The target was an acyl carrier protein from Azospirillum, or possibly one domain of it. Its binding site was a largely hydrophobic stretch of helix and a neighbouring loop, edged with acidic side chains.

The target's sequence: MTTTQDLDHALVGLFETDLNVAVPSADTDLLEGGLLNSVTFVELVMLLEERFGVTVPIDDIEVEQFRTIHQIALFVGSLLADQRRVAAA

The starting design, an 86-residue minibinder: QPPSNLFRFLMLDIVDQIDDEDIREELKDKVYRYFRKIEEEEEEDDDEGDEETYIERRREALQLMKEILTVYRRAEEKRDEKKKKQ

Computed backbone of the complex, before any changes:
Amino acid sequence: MTTTQDLDHALVGLFETDLNVAVPSADTDLLEGGLLNSVTFVELVMLLEERFGVTVPIDDIEVEQFRTIHQIALFVGSLLADQRRVAAA
Amino acid sequence: QPPSNLFRFLMLDIVDQIDDEDIREELKDKVYRYFRKIEEEEEEDDDEGDEETYIERRREALQLMKEILTVYRRAEEKRDEKKKKQ
């Protein structure tokens, strides 16, 4: 039950409930409008790790990966896939 | 030289928003020391694949982030309480 569409919906809710940011759609530009600033960016990273159980590579992230909720969903999905592969080893 | 870590920029930007000058300067020192330590390790010790070092760096960075956010949130709460009383 963890599809990209499911992650899109979960992240929209996470932004509204936990970050107090109303995001109209998964394609809304978070960077240009200032919806994602330094504080909420770091808070988001912490929430992603706690909520989804992922390990965010904090020394190797790029701001463009966070431009939209959909891109964040793709990023989280890739982390989940990587962790499943490493854990199975 | 790779560009500085995005997280360094974010941490310093958050720290600059903390009202208490003593706390702000203390946290700035911690951020500068953390990243200077990383820069020195990359210059002196070019060993790739040292998992133990990576784990320690990550833990230190996360702890520093949590400390900065905790201080920031407490300052924000005090400002909100002050506005509520006015």

All structures and binding changes described here were computed, and none was checked by experiment.

At the start, the binder's first helix laid L6, F7, L10 and I14 across a target patch including V39, F41, V42 and V45, while binder D13 hydrogen-bonded to target S38. On the binder's third helix, M65 and L69 covered target V42 and M46, and R58 and R73 formed salt bridges with target E49 and E43, respectively.

The first mutant combined L10M, D22R and R73H, and was predicted to bind about as well as the starting design. Methionine at binder position 10 kept the contacts with target S38 and F41 but lost V42. Histidine traded the salt bridge to target E43 for a hydrogen bond, and position 22 stayed off the interface. The starting design was retained.

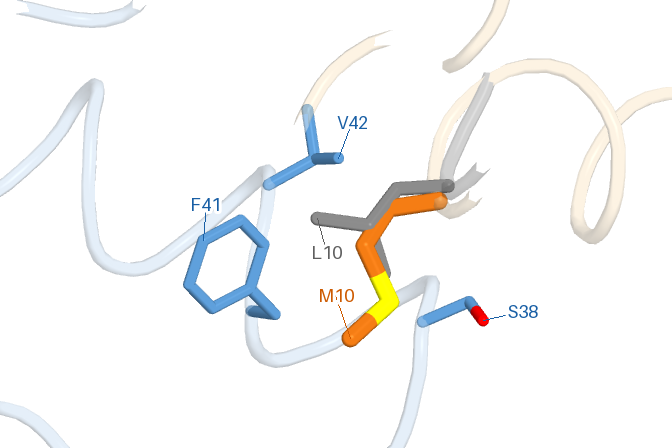
L10M beside target S38, F41 and V42, with the old side chain in gray, the new one in orange and target residues in blue. Dashes in these pictures mark polar contacts in a single prediction; the description keeps to bonds found in a majority of the models.

The binder bearing L10Q, E42R, R57I and L62R was predicted to engage the target more tightly than the starting design. Glutamine 10 gave up target V42 but hydrogen-bonded to S38 and reached V63. Binder R42 formed a salt bridge with target D59, while R62 left target I58 to pair with E49 and lie against M46. Position 57 made no lasting contact. Positive charges plausibly suited the site's acidic rim, though no single replacement could be credited. This became the best design so far.

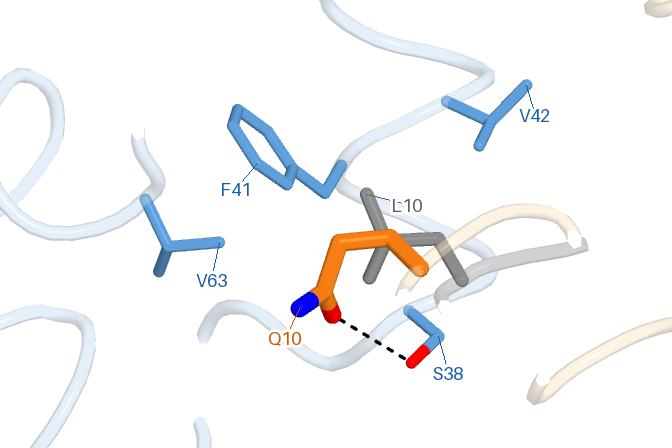
L10Q with target S38, F41, V42 and V63.

Between the mutant with L6F, M11R and I38S and the best design so far, the predicted advantage lay heavily with the latter. Binder L6 had rested on target E62, M11 had grazed V42, and I38 had lain against D59. The mutant could not be placed reliably on the target, so the contacts offered no explanation, and it was dropped.

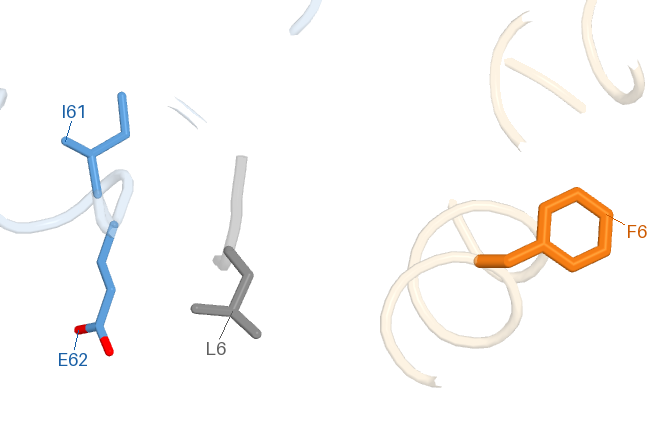
L6F overlaid on the earlier design's pose, with target I61 and E62.

The computed effect of Y34F, A61L and R73Y on binding was an improvement. Binder A61 had only brushed target I58, whereas the larger leucine packed against it, and position 34 lost its own contact there. Tyrosine 73 replaced the salt bridge to target E43 with a hydrogen bond and packing. Binder N5 also shifted from target V63 to hydrogen-bond with D59 and the backbone of I58. A closer fit around I58 may have helped, and all three replacements were carried forward.

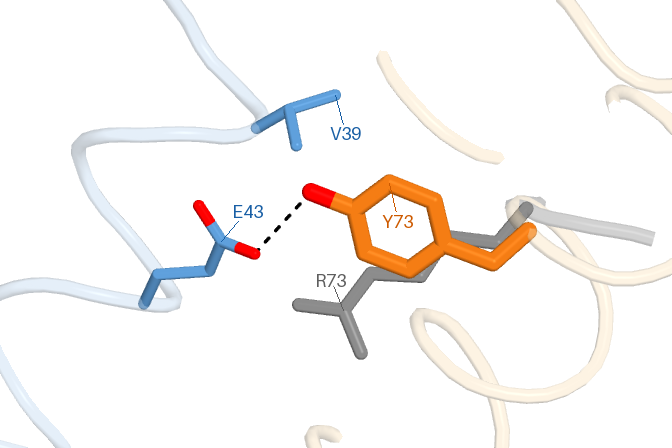
R73Y with target V39 and E43.

Against this new best design, D13Q, I14V, Q17I and L69K were predicted to leave a much poorer binder. Glutamine 13 lost the hydrogen bond to target S38, and position 17 remained out of contact. Both the shorter V14 and the charged K69 let go of target V42, although the lysine gained a salt bridge with E43. That ion pair apparently could not make up for the losses around S38 and V42, and the mutant was discarded.

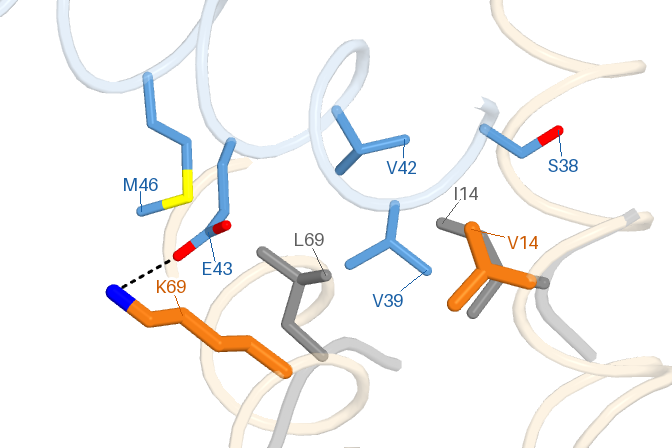
I14V and L69K with target S38, V39, V42, E43 and M46.

With Q17S, K66L and L69V, the binder was expected to hold the target about as tightly as the best design so far, which stayed in place. Valine 69 preserved the contacts with target V42 and E43, suggesting that a smaller branched hydrophobe sufficed. Leucine 66 lay on target M46 as lysine had, and serine 17 made no stable contact.

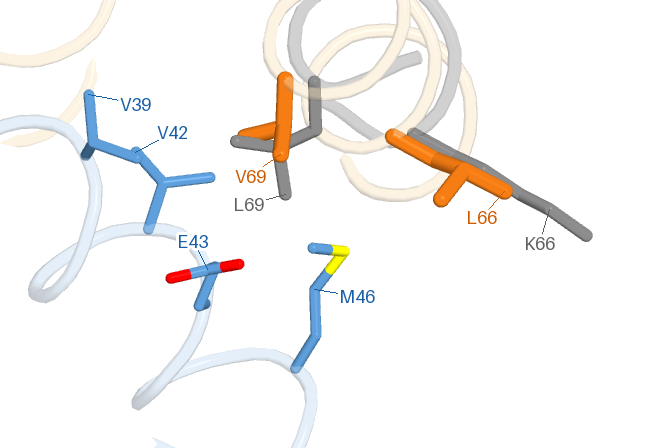
L69V and K66L with target V39, V42, E43 and M46.

Setting I14V, I57F and L69F against the best design so far gave the existing design a large predicted advantage. Valine 14 again fell short of target V42, and F57 lost a marginal contact with I58. Phenylalanine 69 spread onto target V39 and M46, but touching more residues did not rescue the mutant. Binder N5 also lost its hydrogen bonds. Having appeared in two steep declines, I14V was a suspect, though it was never tested alone.

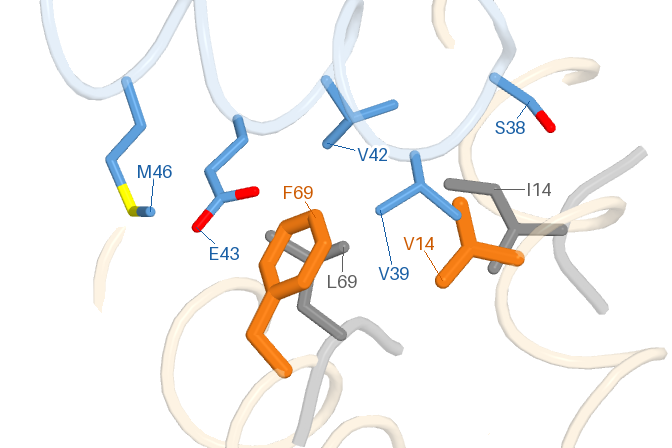
L69F and I14V with target S38, V39, V42, E43 and M46.

The modelled effect of F7S, D13N and R58Y was a severe reduction in binding, with no dependable bound structure. Binder F7 had nestled among target F41, V45, V56, I58 and I61, a hydrophobic cluster that serine could hardly fill. The other replacements removed the charges from D13, which had bonded to target S38, and R58, which had paired with target E49. Any of these could have contributed, and none was kept.

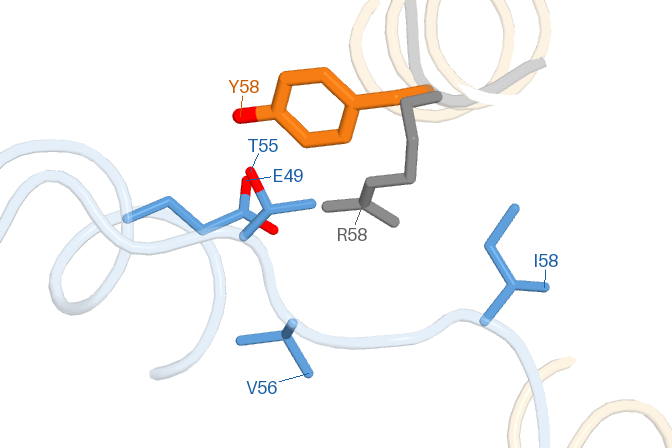
R58Y overlaid on the earlier design's pose, with target E49, T55, V56 and I58.

Q1S, D50S and R58Q were predicted to make a better binder than the best design so far. Binder positions 1 and 50 sat in loops without touching the target. Glutamine 58 gave up the salt bridge to target E49, kept the hydrogen bond to the V56 backbone and added one to the I58 backbone. Binder F34 and F35 settled against target I58, while R62 paired with E49. A neutral amide, able to donate and accept hydrogen bonds, probably suited the loop's exposed backbone, though its effect was not isolated. This became the best design so far.

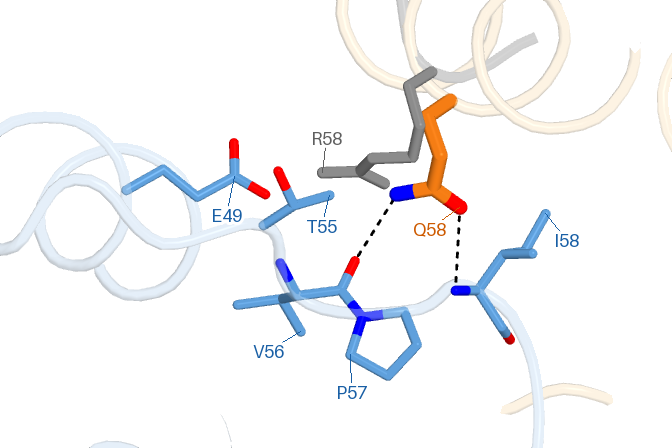
R58Q with target E49, T55, V56, P57 and I58.

The mutant carrying Q58E, K66R and Y73N was predicted to grip the target less tightly, and was set aside. Glutamate 58 retained the hydrogen bond to the target's I58 backbone but lost T55 and V56, plausibly because a carboxylate cannot donate to a backbone carbonyl. The short N73 scarcely reached target E43 and lost tyrosine's hydrogen bond. Arginine 66 stayed on target M46.

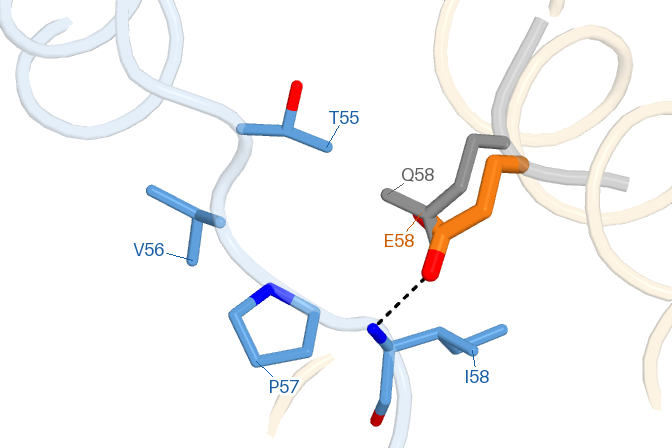
Q58E with target T55, V56, P57 and I58.

For D13M, L69R and Y72P, the computed comparison strongly favored the best design so far. No trustworthy complex emerged, leaving only chemical inference. Methionine could not reproduce binder D13's hydrogen bond to target S38, and arginine put a charge where L69 had covered target V42. Proline removed the ring that had rested on target V39 and probably disturbed the binder's third helix.

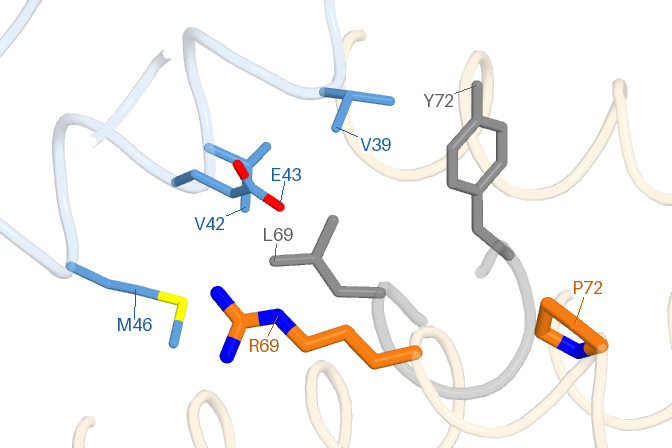
L69R and Y72P with target V39, V42, E43 and M46.

Together, F7G, L69E, Y72R and Y73F sharply reduced predicted binding, and the mutant's position on the target was uncertain. Glycine stripped away the ring that had filled the target's hydrophobic cluster. Glutamate 69 would have faced target V42 and the like-charged E43, while arginine 72 replaced an aromatic partner for V39. Phenylalanine 73 lacked a hydroxyl to offer E43. The blame could not be divided, and all were discarded.

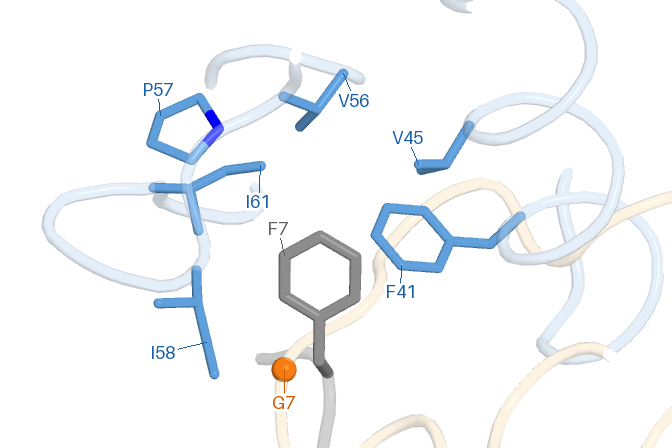
F7G overlaid on the earlier design's pose, with target F41, V45, V56, P57, I58 and I61.

R8E, E26G and K28R were predicted to leave binding essentially unchanged, and were not adopted. None of these binder positions held a stable target contact before or after, which probably explained why even a charge reversal mattered little. Binder Q58 lost its hydrogen bond to the target's I58 backbone without apparent cost.

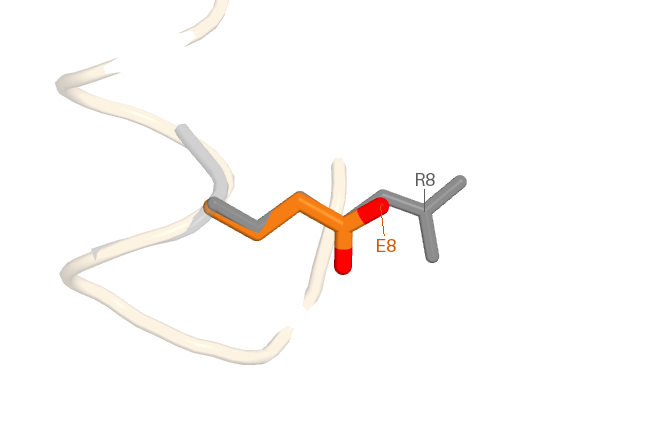
R8E, with no target residue near enough to be drawn.

The binder with Q10M, E44A, E48N and Y73H engaged the target, by prediction, about as tightly as the best design so far, and did not displace it. Glutamine 10 had by now lost its hydrogen bond to target S38, and methionine matched its packing on S38 and F41. Histidine 73 preserved the hydrogen bond to target E43. Binder positions 44 and 48 lay outside the interface.

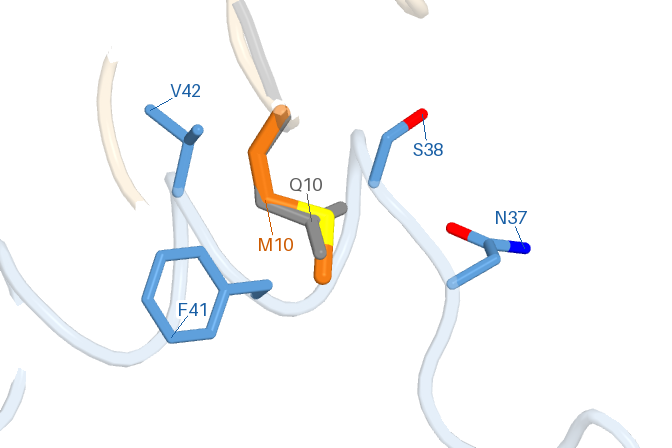
Q10M with target N37, S38, F41 and V42.

In the comparison with D13P, F35R and R62E, the best design so far came out far ahead in predicted binding. The mutant had no credible docked arrangement. Proline probably strained the binder's first helix while removing its hydrogen bond to target S38. Arginine 35 put a charge where phenylalanine had covered target I58, and glutamate 62 would have turned attraction to target E49 into repulsion.

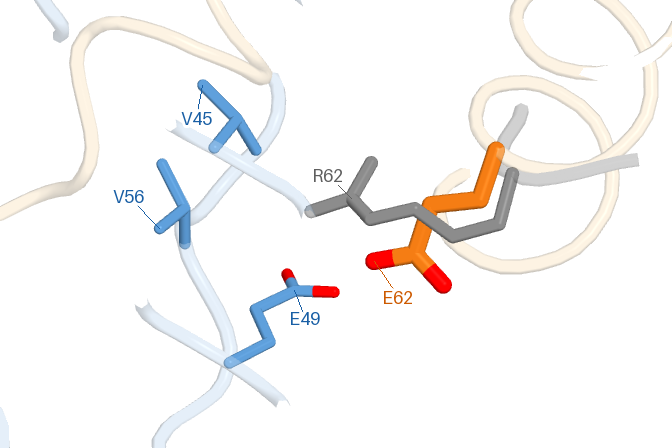
R62E overlaid on the earlier design's pose, with target V45, E49 and V56.

The computed effect of D46G, E60Q and K66R was neutral, so the best design so far stood. Binder positions 46 and 60 did not engage the target, and arginine 66 lay against target M46 just as lysine had. This suggested that the earlier decline involving K66R had come from Q58E, Y73N or both.

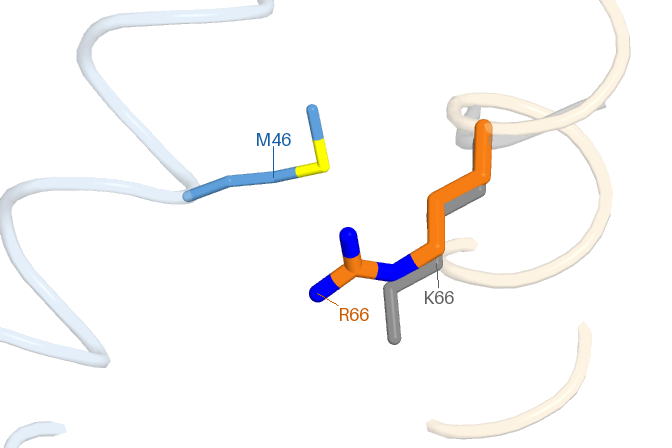
K66R with target M46.

E60Q, K66R and K84G were likewise predicted to leave a comparable binder, and were not carried forward. Binder positions 60 and 84 were out of contact, and arginine again met target M46. Since lysine, arginine and leucine had all served at position 66, the contact seemed to depend on their nonpolar carbons rather than on charge.

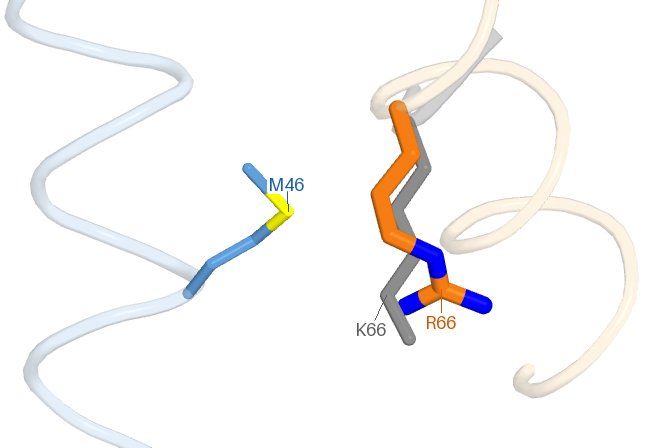
K66R next to target M46.

With Q10A, E44A and Y73H, the binder was expected to hold on about as firmly as the best design so far, which was retained. Even alanine at position 10 touched target S38 and F41, implying little need for a long side chain. Histidine 73 again hydrogen-bonded to target E43, and position 44 remained uninvolved.

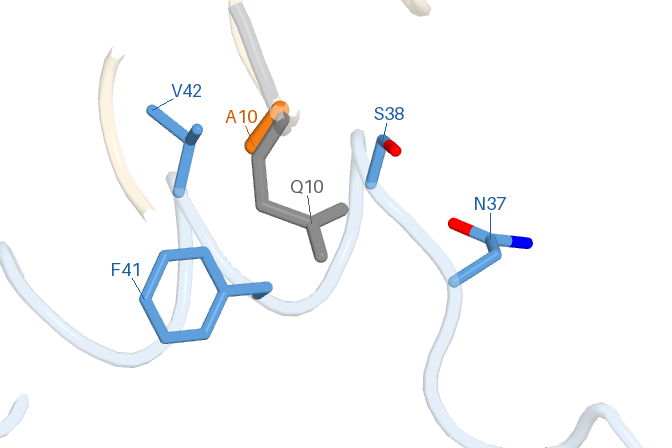
Q10A with target N37, S38, F41 and V42.

Weighing F35W, I38S and M65R against the best design so far gave the predicted advantage to the existing design. Tryptophan 35 still packed on target I58, and position 38 only skimmed it, as before. Arginine 65 kept target V42 but traded V45 for M46, bringing a charge onto a greasy surface. That mismatch may have hurt, although binder Q58 and R62 also lost hydrogen bonds to the target's loop backbone.

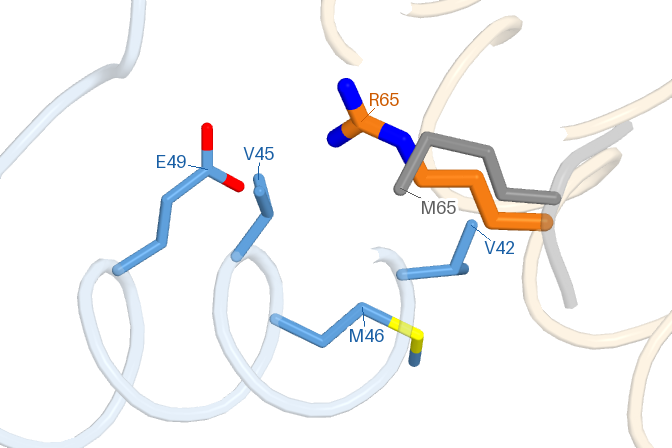
M65R with target V42, V45, M46 and E49.

The best design overall was therefore the one produced by Q1S, D50S and R58Q, which also inherited L10Q, E42R, R57I, L62R, Y34F, A61L and R73Y. It was predicted to bind far better than the starting design, with a confidently modelled interface.

Its sequence: SPPSNLFRFQMLDIVDQIDDEDIREELKDKVYRFFRKIEEEREEDDDEGSEETYIEIQRELRQLMKEILTVYYRAEEKRDEKKKKQ

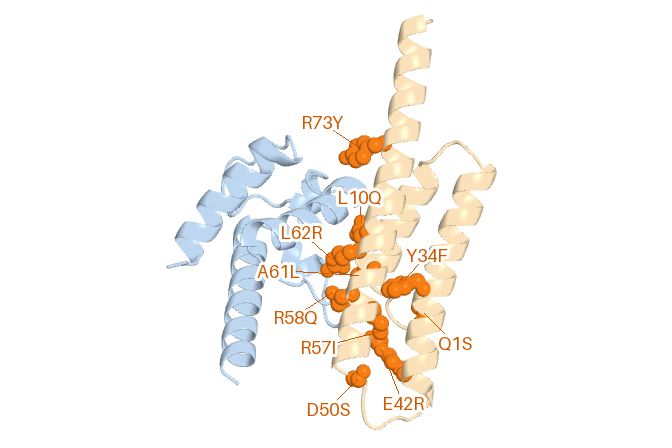
The final complex, with the target in pale blue, the binder in pale orange and side chains that differ from the start as orange spheres.

Bearing in mind that replacements always came in groups, the predictions favored a binder with a hydrophobic centre. That meant an aromatic ring at binder position 7 among target F41, V45, V56, I58 and I61, with L6 alongside. Binder I14, M65 and a leucine or valine at 69 covered target V42, and Y72 covered V39. Binder F34, F35, I57 and L61 surrounded target I58.

Around that centre, the predictions favored arginines at binder positions 42 and 62 for target D59 and E49, aspartate at 13 for S38, glutamine at 58 for the loop backbone, and tyrosine or histidine at 73 for E43. Binder positions 10 and 66 were forgiving. The changes to avoid, judging by the poorer predictions, were shrinking binder residue 7 or 14, replacing D13, placing charges against the hydrophobic patch, introducing acids at binder position 58 or 62, and putting proline into the contacting helices.